# Reading a minibinder interface on KdsC

The surface covered by this binder consisted of an exposed β-strand edge, a helix beside it, and a rim of charged side chains. It belonged to KdsC, a 3-deoxy-D-manno-octulosonate 8-phosphate phosphatase from Bacteroidota.

Target sequence: MEHRIKAVLTDIDGVWTDGRIYLNDEGKSFKAFNNLDSVGVSLLRMAEIPVIIITGEDSEVIRRRAEQLKIKFVFTGARNKLLVAETILNDLDIKLEECAFIGDDLADLALLKASGFGAVPSNATEFLKSQVSNVLSRSGGNGAFREFSELVLQQCGILDQIQQLFLDKIASKNY

Starting binder, 81 residues: GRRRRRLDDLRELARIASRFLRHYVRRARERGDPDVINVHFYAEDSDEPAFSAPLPNDEERLRSLLRRLRRVFGELIRRVA

Predicted structure:
Amino acid sequence: MEHRIKAVLTDIDGVWTDGRIYLNDEGKSFKAFNNLDSVGVSLLRMAEIPVIIITGEDSEVIRRRAEQLKIKFVFTGARNKLLVAETILNDLDIKLEECAFIGDDLADLALLKASGFGAVPSNATEFLKSQVSNVLSRSGGNGAFREFSELVLQQCGILDQIQQLFLDKIASKNY
Amino acid sequence: GRRRRRLDDLRELARIASRFLRHYVRRARERGDPDVINVHFYAEDSDEPAFSAPLPNDEERLRSLLRRLRRVFGELIRRVA
């Protein structure tokens, strides 16, 4: 099946999370994720649209979340997200205009503008919102990635079909 | 069936991973951006990354990393086959 959008690229902090930083006295960090986004990843997988994580942070919490969600490609410590995106997409034979990207801050702007479907969550700054065509209703950590996943599937014309496949899988106990 | 699909996925992942390592380092050098990133590639049935590493900024360390990648995926493929 040939989709208009062939890959979903995502930041983590401020997208899968609310952007808060939690540290204890020993410098260990924690993140809070939303289960709404877990289903978003599952829907994209059912559509055979890979999810690729590109984040400037390098933390074990992000790696553990990616493992839980079976995300195949994870890039951490990435300052130049556009360069990472160009490289992995080219190796997958996917054009930048065929990818969707969700990010929430200035480090994401180059990739937001280069992607075929760039979006920011509602918690993004007014400047960033002014630079993109798609501003989401939900905020980071509160279902923004889920909303984005469904918009991508809608852009591909397959949202209803994929949702029905997910419901059928639950009914047959293949959840 | 399932064994064949897993072998195909591992071979494809190994190819993509190998190309990414070479292509990223080349592109970063061409742009004058020596920043090291970390790469993590997960096999479908793994509780941990099939391959995880900081991506080096020099040719000697890149060659060493590529040898490690080939060995790791080679071992995974043999265990599945």

The binder's first strand paired with target residues 72 to 76, while its first helix lay across target F73, F75 and the helix spanning L83 to L92. All structures and effects described here were computed, and none was confirmed by experiment. Each variant was compared with the parent sequence, the best design up to that point, and mutations always refer to the binder.

## The paired strand and the helix beside it

With A28R+F41I, predicted binding was reduced. In the binder's first strand, F41 had rested against target F73 and F75, whereas isoleucine reached only F73. A shorter, branched side chain plausibly covered this aromatic patch less well. Helix position 28 only grazed target L83 as either alanine or arginine, though a contribution from it could not be excluded.

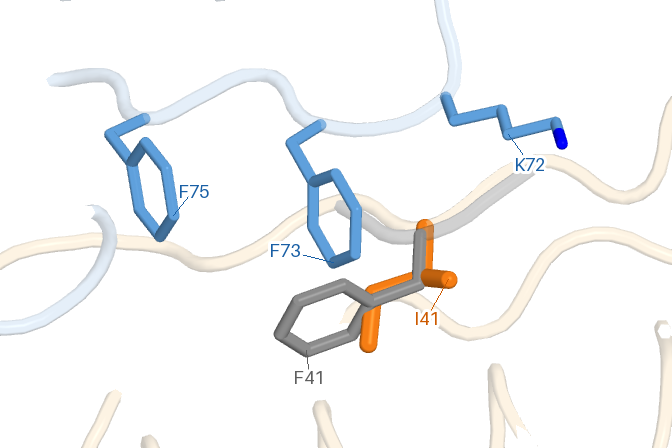
F41I beside target K72, F73 and F75, with the old side chain in gray, the new one in orange and target residues in blue. These views use one predicted model apiece and draw its polar contacts as dashes; only those that persist from model to model count as bonds in the text.

N38L+D47Y was expected to be a much weaker binder. Strand residue N38 had hydrogen-bonded to target D58 and T76. Leucine kept the backbone pairing with T76 but set a bulky nonpolar group against the charged D58, possibly a poor match. Loop position 47 remained at the fringe of target E67 and K70, and the two mutations' effects could not be separated.

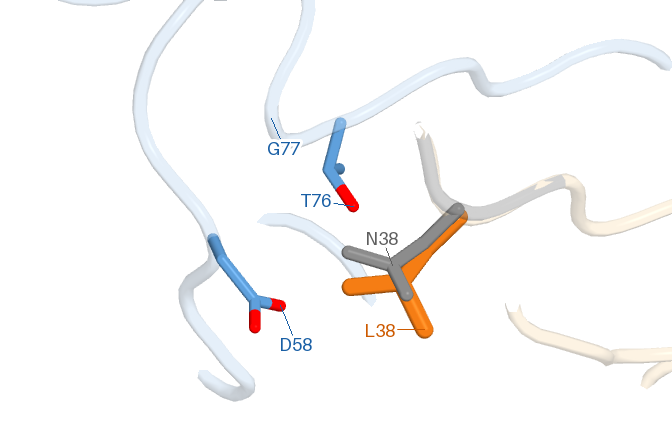
N38L with target D58, T76 and G77.

The pair F20H+E48H was predicted to be severely damaging, and the binder could no longer be placed reliably on the target. F20, in the first helix, had nestled among target F75, T87 and I88, while loop residue E48 had only brushed target E67. Putting a polar histidine into that largely hydrophobic site was the likelier cause.

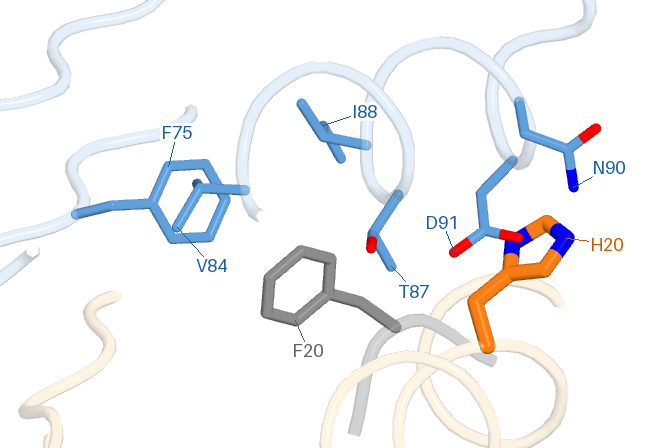
F20H, overlaid on the parent's pose, with target F75, V84, T87, I88, N90 and D91.

After D35G+H40Y, the modelled interaction got stronger. Tyrosine at strand position 40 kept histidine's contacts with target R63, V74 and T76, but hydrogen-bonded to R63 instead of T76. Its larger ring may have covered these side chains better. Glycine at loop position 35 gave up a salt bridge to target R79, while new contacts appeared elsewhere, including a salt bridge from binder D9 to target K72. Neither mutation could be credited alone, and both entered the parent sequence.

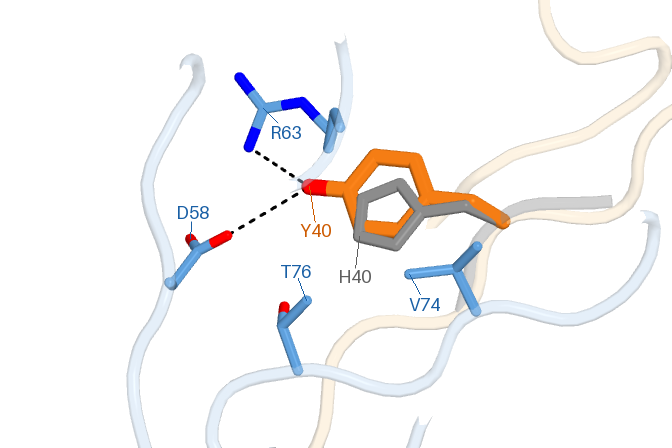
H40Y with target D58, R63, V74 and T76.

## Polar contacts along the helix and strand

A14E+R27L left predicted binding essentially unchanged, and the parent was kept. Both positions lay in the first helix, where residue 14 had no lasting contact with the target. Leucine at 27 still touched target L83 but lost arginine's hydrogen bonds to T87 and the E86 backbone. Those bonds seemed dispensable, perhaps because water could replace them at an exposed edge.

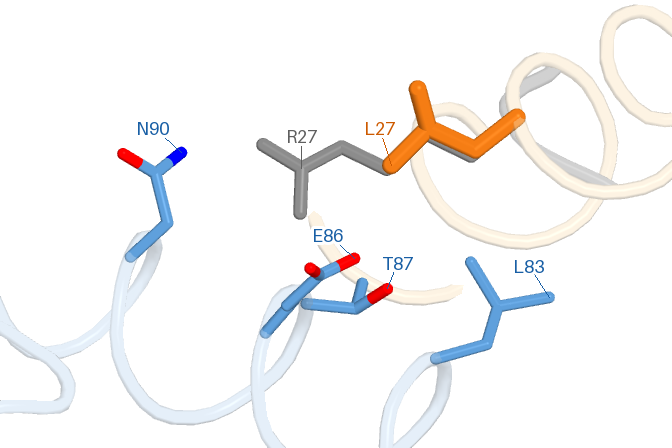
R27L with target L83, E86, T87 and N90.

For H23K+Y40D, predicted binding was sharply reduced. At helix position 23, lysine replaced a hydrogen bond to target D91 with a salt bridge, and also hydrogen-bonded to target N90. Aspartate at 40 formed a salt bridge with target R63 but lost the ring's contacts with V74 and T76. Charge pairs must pay for shedding water, and these apparently did not make up for what histidine and tyrosine had provided.

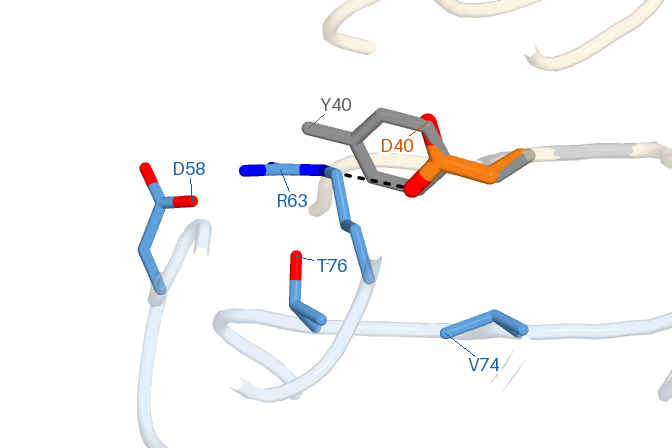
Y40D with target D58, R63, V74 and T76.

## The second helix and outlying positions

The variant V72E+G74A was expected to be a stronger binder. Both positions sat in the binder's second helix, and neither engaged the target consistently before or after, so the contacts did not explain the gain. Alanine and glutamate generally favor helices more than glycine and valine do, which might have steadied the fold. Both mutations were carried forward.

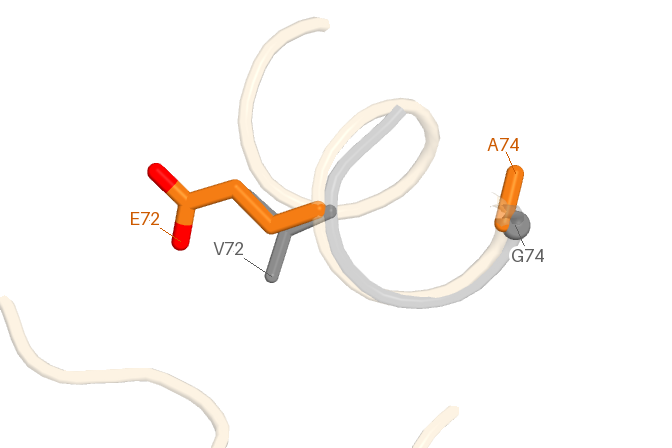
V72E and G74A, with no target residue near enough to be drawn.

E30A+D47N was predicted to be tolerated, with no clear gain, and was not adopted. Position 30 in the first helix stayed clear of the target, and loop position 47 only skimmed target E67 as either residue. Neither negative charge appeared to matter much.

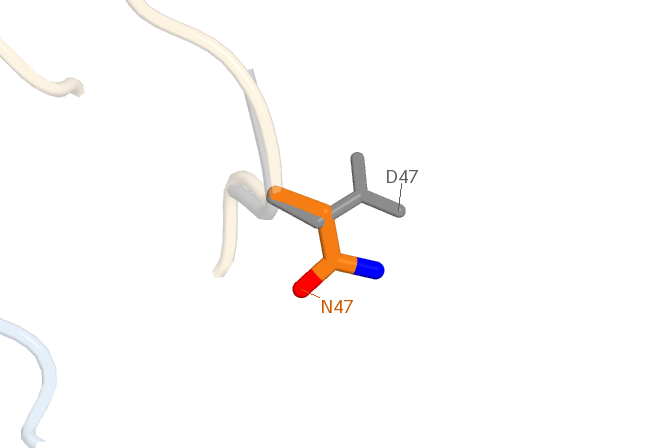
D47N, with no target residue near enough to be drawn.

## The first strand and its flanking loops

With Y40F+F41L, the modelled interaction got much weaker. Phenylalanine at 40 preserved the contacts with target R63, V74 and T76, and the tyrosine's hydrogen bond to R63 was already absent from this parent. Leucine at 41, like isoleucine earlier, touched target F73 but missed F75. Binder L13 also shifted from target F73 to K72. The changed contacts pointed toward position 41, although this variant did not isolate it.

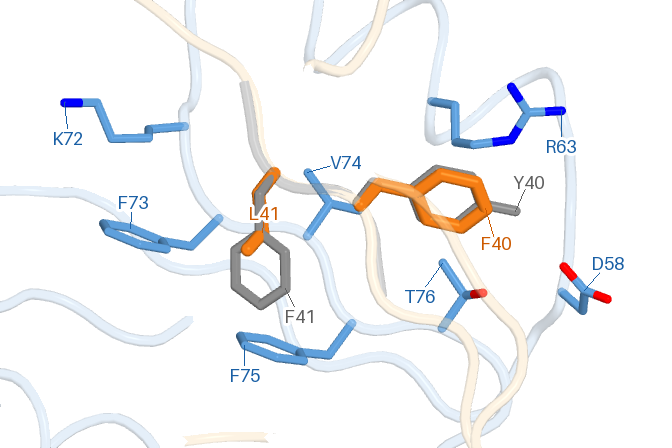
Y40F and F41L with target D58, R63, K72, F73, V74, F75 and T76.

Y42K+D47N was predicted to be strongly damaging. Just past the strand, binder Y42 had lain against target E67, K72 and V74 and hydrogen-bonded to E67. Lysine kept the backbone pairing with K72, but its side chain touched only E67 and K70, and binder Y40 lost contact with target T76. Since D47N had been tolerated in another pairing, losing the tyrosine was the probable cause.

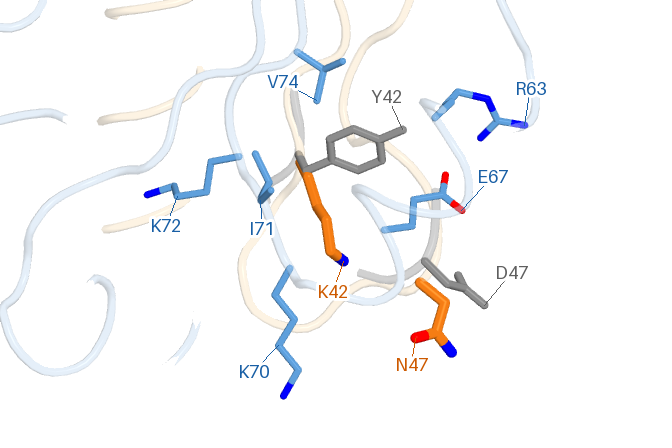
Y42K and D47N with target R63, E67, K70, I71, K72 and V74.

Predicted binding was about the same with P34D+D45G, so the parent stayed. In the loop before the strand, aspartate at 34 made a salt bridge to target R79 where proline had made no regular contact. In the loop after it, glycine at 45 lost a glancing contact with target K70. The new peripheral charge pair brought no evident benefit.

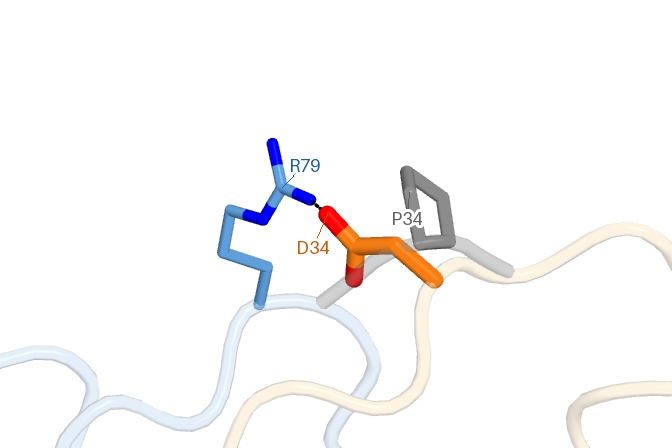
P34D with target R79.

## Across the helix face and the strand

H23F+R27K was expected to be a far weaker binder. Phenylalanine at helix position 23 leaned on target T87 and could not keep histidine's hydrogen bond to D91. One turn along, lysine at 27 lost arginine's hydrogen bonds and scarcely reached target L83. Binder I16 also lost contact with target L92. Because R27L had shed the same hydrogen bonds without evident cost, suspicion fell on position 23, though the loosened contact with L83 may have contributed.

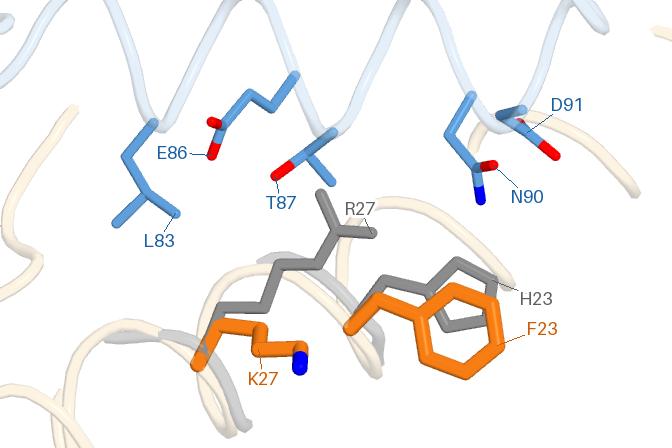
R27K and H23F with target L83, E86, T87, N90 and D91.

The strand mutations N38T+Y40F were predicted to be tolerated, without displacing the parent. Threonine kept the backbone pairing with target T76 but lost asparagine's side-chain hydrogen bonds to D58 and T76, while phenylalanine matched tyrosine's contacts. This suggested that the cost of Y40F+F41L had come mainly from F41L. It also implied that lost hydrogen bonds alone had not explained N38L+D47Y, leaving leucine's shape and hydrophobicity, or the tyrosine at 47, as candidates.

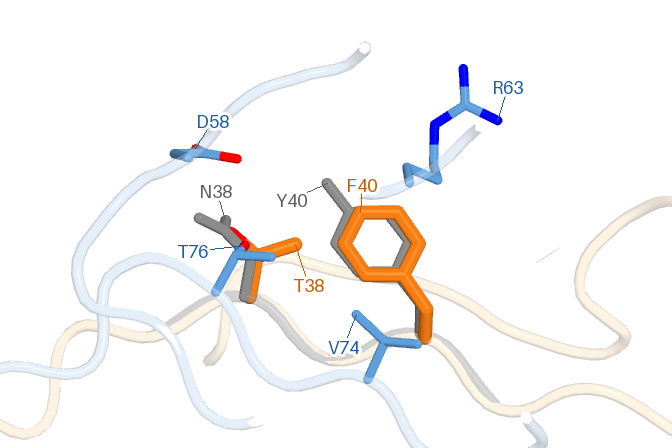
Y40F and N38T with target D58, R63, V74 and T76.

L13K+F41D greatly reduced predicted binding, and no dependable bound arrangement emerged. Helix residue L13 and strand residue F41 had both touched target F73, with F41 also covering F75. Two charges now faced an aromatic patch that offered little to replace their hydration, and either could have been disruptive.

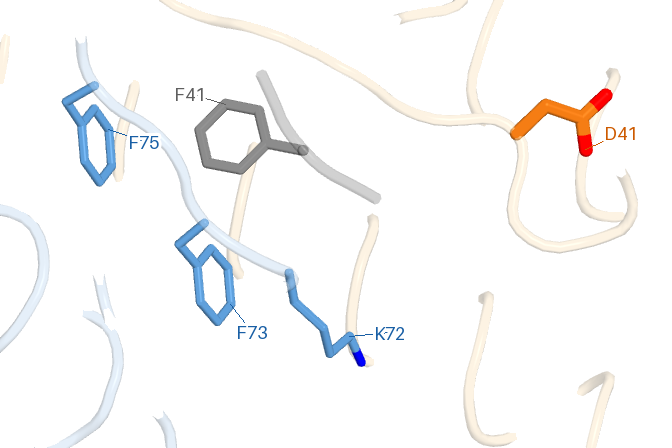
F41D, overlaid on the parent's pose, with target K72, F73 and F75.

The modelled interaction got considerably weaker with Y24L+V39I. Helix residue Y24 had spanned target L83, V84 and T87, and leucine no longer reached V84. Isoleucine at strand position 39 kept valine's contact with target F75. The smaller residue at 24 may have left a gap, or the larger one at 39 may have crowded the interface.

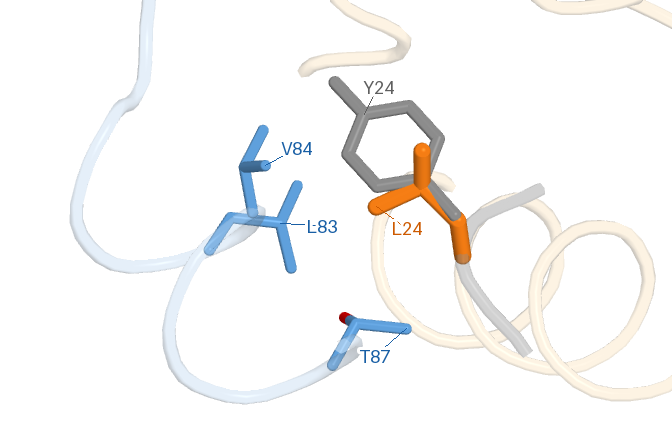
Y24L with target L83, V84 and T87.

R19M+F41W was predicted to be highly damaging. Methionine at helix position 19 still touched target D91 but lost arginine's hydrogen bond to its backbone. Tryptophan at 41 contacted both target F73 and F75, so touching both rings did not guarantee a good outcome. Its bulk may have fitted poorly, or the lost hydrogen bond may have mattered.

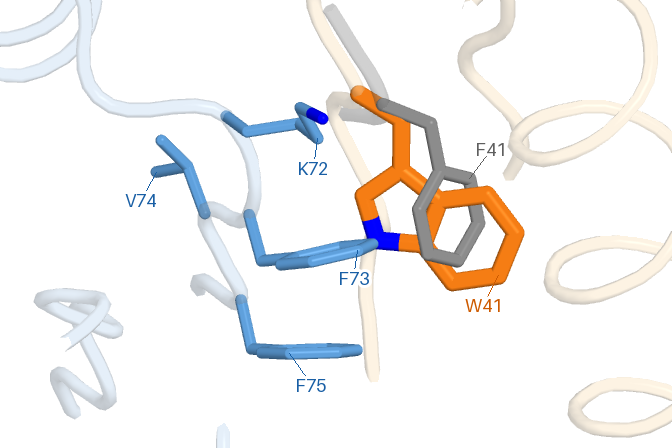
F41W with target K72, F73, V74 and F75.

## The whole interface

The best design carried D35G+H40Y+V72E+G74A. It was expected to be a stronger binder than the starting sequence, and its interface was modelled with confidence.

Final binder: GRRRRRLDDLRELARIASRFLRHYVRRARERGDPGVINVYFYAEDSDEPAFSAPLPNDEERLRSLLRRLRREFAELIRRVA

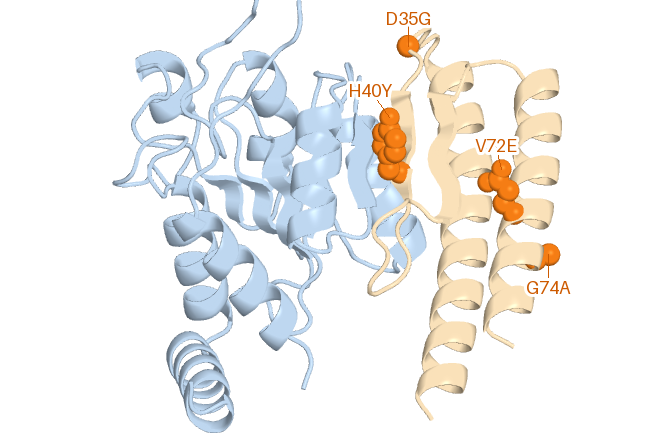
The final complex, with the target in pale blue, the binder in pale orange and side chains that differ from the start as orange spheres.

The predictions favored a binder that paired its backbone with target K72, V74 and T76 and covered the neighboring hydrophobic surface. Binder F20 and F41 met at target F75, supported by L13, I16 and V39, while Y24 lay over target L83, V84 and T87. Every variant that replaced F41 fared worse, although each carried a second mutation. Along the strand, the predictions favored tyrosine or phenylalanine at 40 and tyrosine at 42, both against target V74, with a small polar residue at 38. Near target D91, they favored keeping binder R19 and H23.

Binder positions 14, 30, 34 and 45 appeared permissive, as did leucine at 27 and asparagine at 47, and helix-friendly residues at 72 and 74 accompanied a predicted gain. The changes to avoid, on this evidence, were polar or charged residues facing the target's F73 and F75, smaller nonaromatic replacements for the binder's interface rings, and salt bridges gained at the expense of close packing.